Mutations in a nanobody against a blue (type 1) copper domain-containing protein

The nanobody covers a surface of this blue copper domain protein where loops meet short helices. The patch offers exposed backbone, acidic side chains, and a hydrophobic area of tryptophan, leucine and proline.

Target sequence: MRRRDFLASVGGTAVAVSVAGCSSSGGTGTSENEYDIGMSTSAFRPAEFAVAPGTTVVWRNTSGTAHTVTAYDDQIPDSADFFASGDFDSTEAASDAWLQNRGGAIEGGATYEHTFTVPGTYEYFCVPHEGAGMVGTIEVTENATRTPKDPGTDTDGTAIGTE

Starting binder: QVQLQESGGGLVQPGGSLRLSCAASGSIFSLLLMGWYRQTPGNQRELVATIKVSGIKKYADSLKGRFTISRENAENTVYLQMNSLKPEDTAIYYCKYIYTDRSATLYEYWGQGTQVTVSS

Backbone model:
Amino acid sequence: MRRRDFLASVGGTAVAVSVAGCSSSGGTGTSENEYDIGMSTSAFRPAEFAVAPGTTVVWRNTSGTAHTVTAYDDQIPDSADFFASGDFDSTEAASDAWLQNRGGAIEGGATYEHTFTVPGTYEYFCVPHEGAGMVGTIEVTENATRTPKDPGTDTDGTAIGTE
Amino acid sequence: QVQLQESGGGLVQPGGSLRLSCAASGSIFSLLLMGWYRQTPGNQRELVATIKVSGIKKYADSLKGRFTISRENAENTVYLQMNSLKPEDTAIYYCKYIYTDRSATLYEYWGQGTQVTVSS
Repeated sequence: MRRRDFLASVGGTAVAVSVAGCSSSGGTGTSENEYDIGMSTSAFRPAEFAVAPGTTVVWRNTSGTAHTVTAYDDQIPDSADFFASGDFDSTEAASDAWLQNRGGAIEGGATYEHTFTVPGTYEYFCVPHEGAGMVGTIEVTENATRTPKDPGTDTDGTAIGTE
Repeated sequence: QVQLQESGGGLVQPGGSLRLSCAASGSIFSLLLMGWYRQTPGNQRELVATIKVSGIKKYADSLKGRFTISRENAENTVYLQMNSLKPEDTAIYYCKYIYTDRSATLYEYWGQGTQVTVSS
């Protein structure tokens, strides 16, 4: 079965759809080549991602350059756990660790995971590429299923409406 | 290549204020940190303040409350507002920029320094 042809043949093969559903239920990021968010040269893909509470999100570095996943500790729900690759306790600690010795590095092909339990909006970034706009958003809502947000929502600094 | 231009140093009386600025020219792919350090003769360069692109600020403990670091939102310019200046603040003040290229390689650049003199 060809990976790229799977999408084109999904309409013709109903059994494959049900198997894919079972495979994705784990959400732990340990399945072969499964991940939720890719890290390209300077972007999270998708930049916006929605999940239900209790979901483990998997990032994979799909590029040849090192990245981090680092929460903005003032841009996550008040009761939520902080998260950073390298398991640092704050945005400052994670950023300092990168500047000092590349702390938190996710090398090409490697993964990072975090389980989201508190509903709300989580903003995060890549330390070395924040200045190039490498930022992302996780929406944790009771009704969500591992789906990217619509293209009309942009984490790169363009607001759709006014506040 | 990145070049740093410092300005705003000079002579001031105790209790006075100065505002230092540092602007970068050249191409920067991903700016991470801008900051100010100072050096007195015979001593190592010491932290004054830094600001990360994320907005995180850090100050030397002894200077918190008197000095404020800020940046221009759309420019590669960093400022140091220095208030309630004391003779012990007399030093050469250096700006520093840290940035990365597409390969996440870090580059650290220093300005030439600007003299701040607080006469007693």

All structures here are predicted, and each binding outcome is computed from the modelled interface rather than measured. Residues are numbered sequentially along each chain, not by an antibody scheme.

In the starting binder, CDR1 lies against target residues L99 and P128 to A132. CDR2 meets target E130 and the helix bearing T91 to D96, while CDR3 reaches target T41, T65, W98, L99 and P128. Each design is built on and compared with the baseline, meaning the best design so far.

Design 1. Taken alone, V53L may well weaken predicted binding relative to the baseline. Leucine at this CDR2 position rests on target E130 as valine does, but binder S30 loses its hydrogen bond to the backbone of target A132. The longer side chain may shift CDR1 in this context.

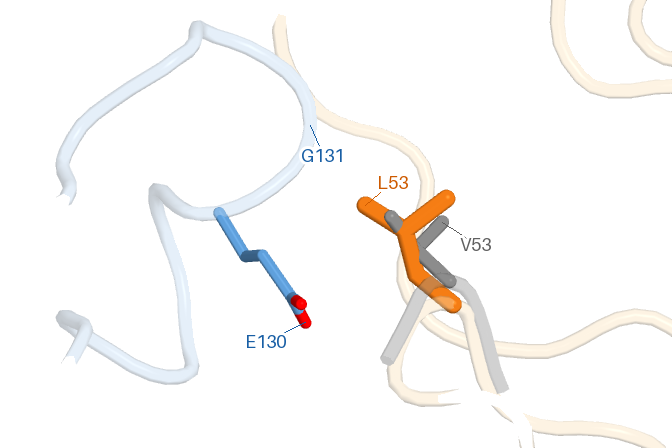
V53L beside target E130 and G131, with the old side chain gray, the new one orange and target residues blue. Each close-up shows one of several predicted models, with close polar atoms joined by dashes; only those that persist from model to model count as bonds in the text.

Design 2. The V53N variant is expected to bind less tightly than the baseline. Asparagine keeps the contact with target E130 but gains no hydrogen bond, so its amide may be shielded from water without compensation.

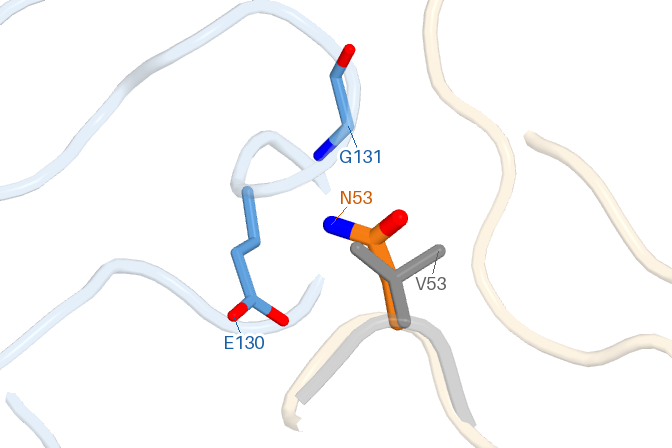
V53N beside target E130 and G131.

Design 3. When S30W is introduced, the predicted complex is far weaker. This CDR1 serine hydrogen-bonds to the backbone of target P128, G131 and A132 and lies against H129. The variant cannot be placed reliably on the target, probably because an indole neither fits the site nor replaces the hydroxyl's bonds.

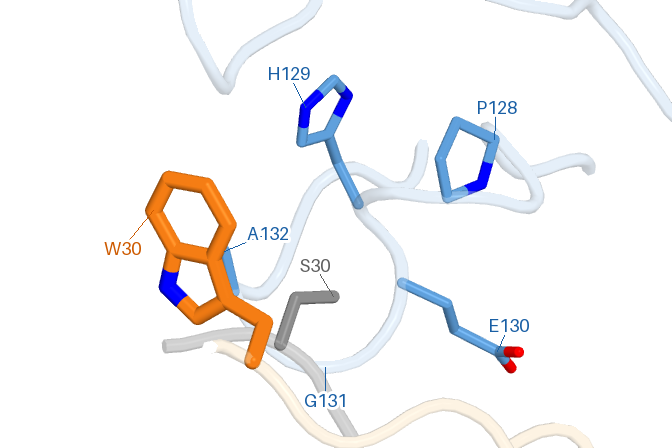
S30W with target P128 to A132.

Design 4. On its own, R102F may well leave predicted affinity unchanged. Both side chains at this CDR3 position lean on target T41, and the backbone keeps its hydrogen bond to target T65 while adding one to H129. The positive charge appears dispensable, although the baseline keeps arginine.

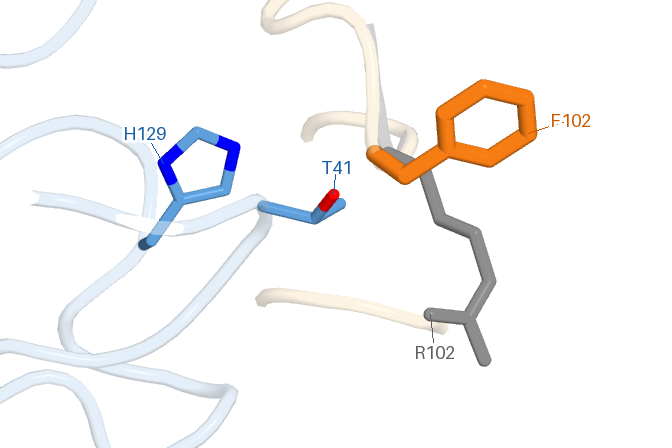
Binder R102F with target T41 and H129.

Design 5. The L106T variant is predicted to bind more tightly than the baseline. In CDR3, leucine's contact with target L99 gives way to a glancing one between threonine and target W98. Binder D101 gains a backbone hydrogen bond to target H129, while binder A104 leaves target P128. The smaller, more polar residue may let the loop settle differently. L106T is carried forward.

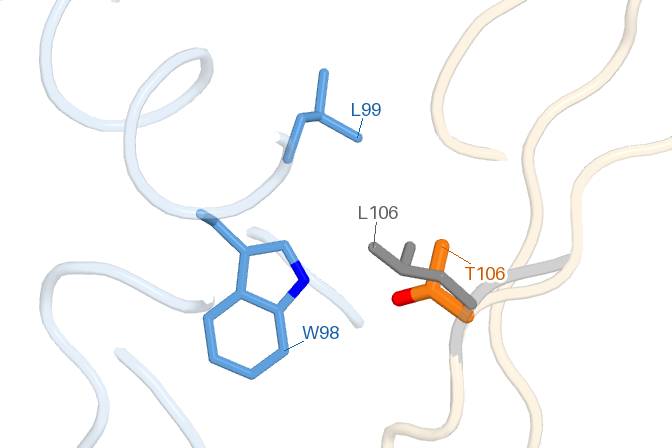
L106T with target W98 and L99.

Design 6. When V53L is introduced on this new baseline, modelled binding is essentially no different. Leucine touches target G131 as well as E130, without evident benefit, and is not adopted here. The contrast with design 1 suggests that its effect depends on the rest of the binder.

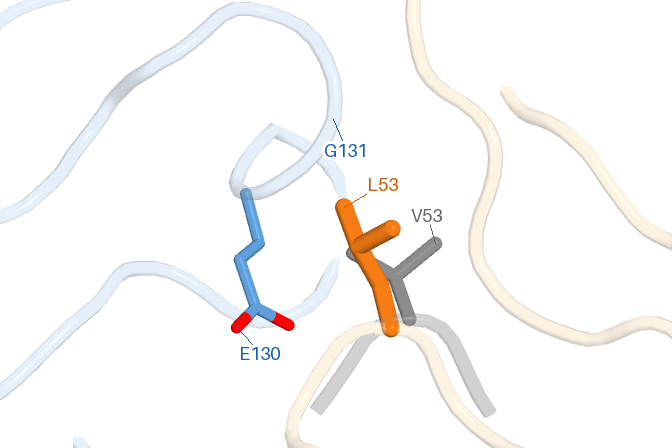
V53L with target E130 and G131.

Design 7. Taken together, L32I and V53L may well tighten predicted binding. Residue 32 in CDR1 moves from target P128 to L99, residue 53 stays on target E130, and binder F29 loses a contact with target S42. Since V53L alone is neutral on this baseline, the gain points to L32I, by itself or in combination. Isoleucine may restore the hydrophobic cover of target L99 that binder L106 once gave. Both mutations join the baseline.

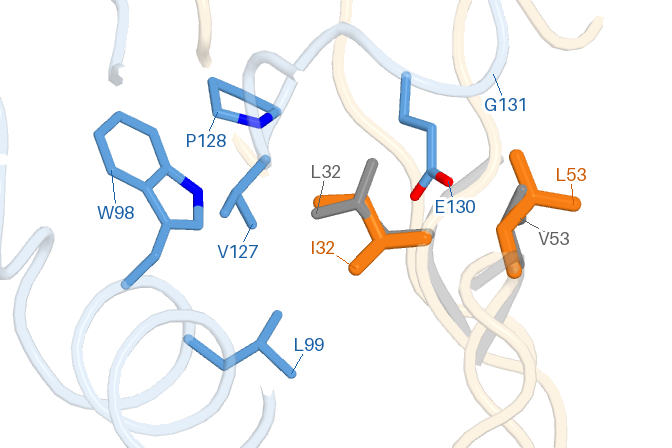
L32I and V53L with target W98, L99, V127, P128, E130 and G131.

Design 8. The R102I variant is expected to bind about as well as the baseline. Isoleucine keeps the contact with target T41 and the backbone bond to T65. Its backbone also bonds to target H129, while that of binder D101 ceases to. As in design 4, the main chain seems to matter more than the side chain, and arginine stays.

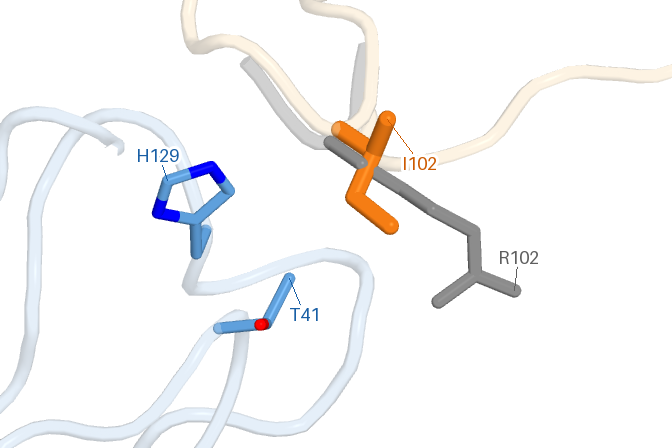
Binder R102I with target T41 and H129.

Design 9. When L53V and A104G are introduced, the computed complex is about as tight as before. Valine touches target E130 and G131. Glycine gives up alanine's contact with target W98 and its backbone bonds, only grazing target T65. Binder T100, D101 and R102 also lose hydrogen bonds to the target. The contacts do not explain why these losses are tolerated, and neither mutation is kept.

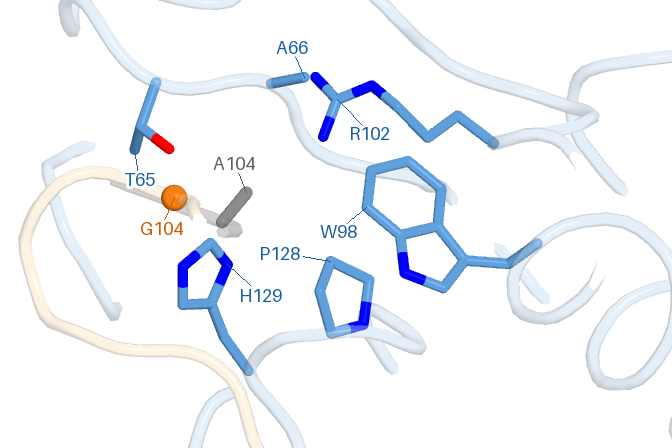
A104G with target T65, A66, W98, R102, P128 and H129.

Design 10. Taken alone, I56L may well lower predicted affinity. Both isomers at this CDR2 position lie against target T91 and E92, so the contacts offer no explanation. The β-branched shape of isoleucine may fit the helix surface better.

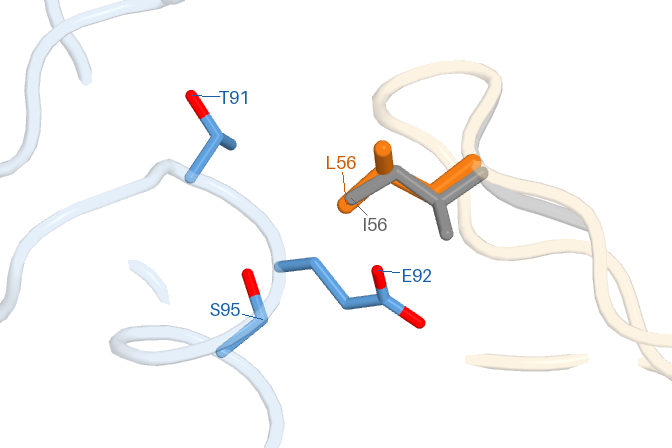
I56L with target T91, E92 and S95.

Design 11. The variant with L31I and T100E is predicted to bind far less tightly than the baseline. Residue 31 in CDR1 only brushes target G131 in either form. In CDR3, glutamate remains on target P128 but trades threonine's hydrogen bond to that backbone for one to target W98. A long, charged side chain in this hydrophobic area is a plausible cause, though neither mutation is tested separately.

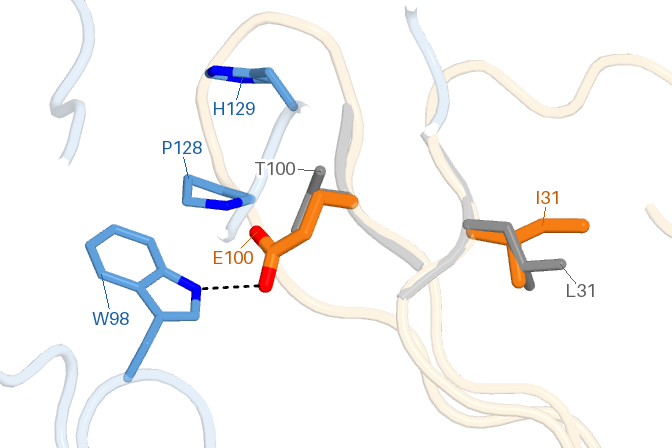
T100E and L31I with target W98, P128 and H129.

Design 12. When I56L and A104N are introduced, the modelled complex is weaker. Residue 56 keeps its partners. Asparagine leaves target W98 and hydrogen-bonds to target H129 and the A66 backbone, but the existing bonds from binder positions 100, 101, 102 and 104 are lost. Because I56L is unfavorable alone, the decline cannot be assigned to A104N.

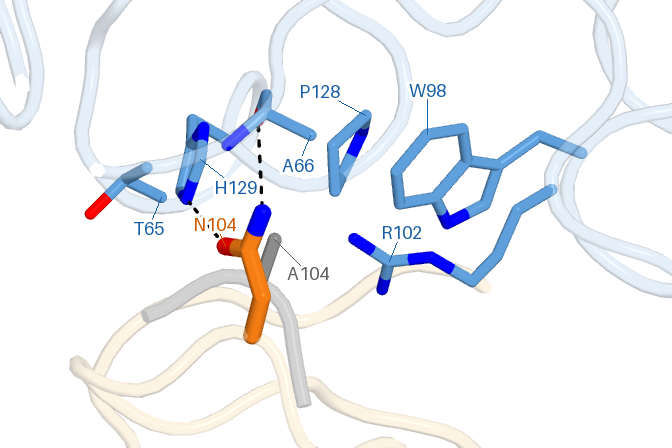
A104N with target T65, A66, W98, R102, P128 and H129.

Design 13. By itself, S30R may well weaken predicted binding greatly. Serine's close hydrogen bonding to the backbone of target P128, G131 and A132 gives way to a model with no dependable binding position. Arginine can donate hydrogen bonds yet fares like tryptophan, which suggests that size is the obstacle.

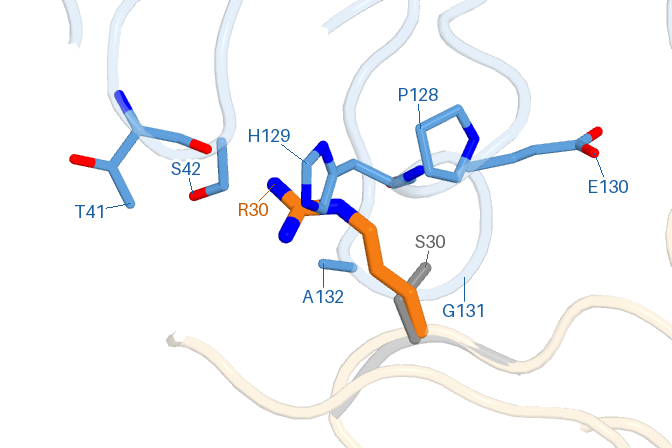
S30R laid onto the earlier design's pose, with target T41, S42 and P128 to A132.

Design 14. The variant with I56L and T100I is expected to bind far less tightly than the baseline. The original residues meet target T91, E92 and P128, but the variant's placement is too uncertain to assign contacts. The drop exceeds that of I56L alone, implicating T100I, which replaces a hydroxyl with a bulkier ethyl group.

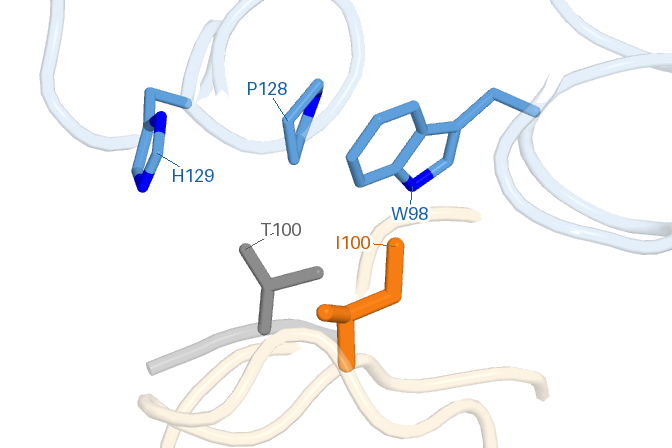
T100I with target W98, P128 and H129.

Design 15. When T100S is introduced, the predicted complex is tighter. Serine still rests on target P128 but lacks threonine's hydrogen bond to its backbone. Loss of that bond is therefore unlikely to explain designs 11 and 14 by itself, and limited room better fits all the substitutions at this position. T100S is kept.

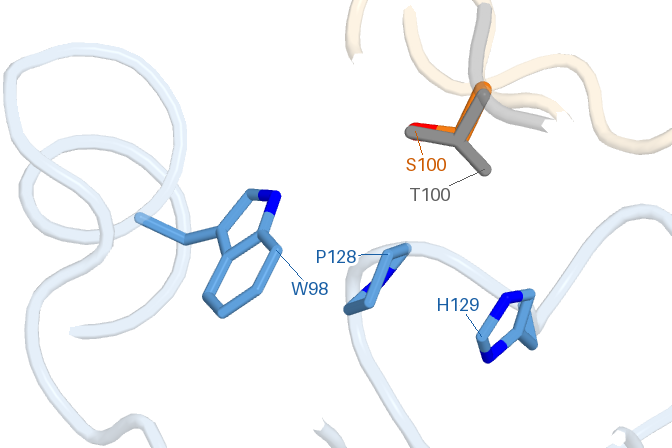
T100S with target W98, P128 and H129.

Design 15 is the best overall. It carries L32I, V53L, T100S and L106T, has a confidently modelled interface, and is predicted to bind far more tightly than the starting nanobody.

Final binder: QVQLQESGGGLVQPGGSLRLSCAASGSIFSLILMGWYRQTPGNQRELVATIKLSGIKKYADSLKGRFTISRENAENTVYLQMNSLKPEDTAIYYCKYIYSDRSATTYEYWGQGTQVTVSS

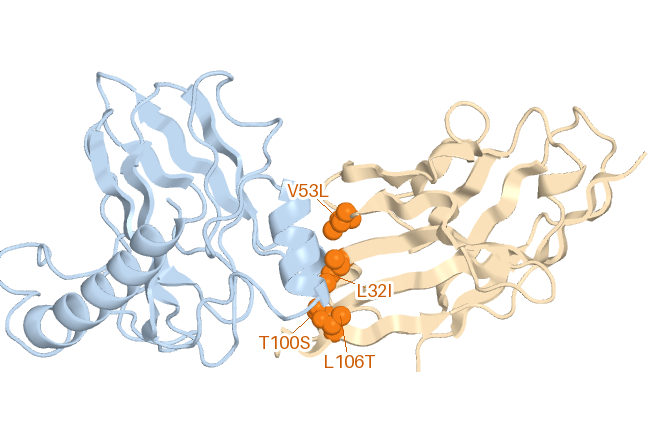
The final complex, with the target pale blue, the binder pale orange and side chains that differ from the start as orange spheres.

The predictions favor small binder residues against the target's P128 to A132 segment: serine at 30 to bond with the backbone, and serine at 100 beside the proline. Hydrophobic packing surrounds them, with binder I32 on target L99, I56 on target T91 and E92, and leucine or valine at 53 on target E130. Threonine is preferred to leucine at 106. Binder residues 101 to 103 hold target T65 and H129 through their backbone, and position 102 accepts arginine, phenylalanine or isoleucine. Binder F29 on target H129, the S54 backbone bond to target E130 and the K52 salt bridge to target D96 appear in both the starting and final models but are untested. The changes to avoid are bulk at 30, larger or charged residues at 100, asparagine at 53 and leucine at 56.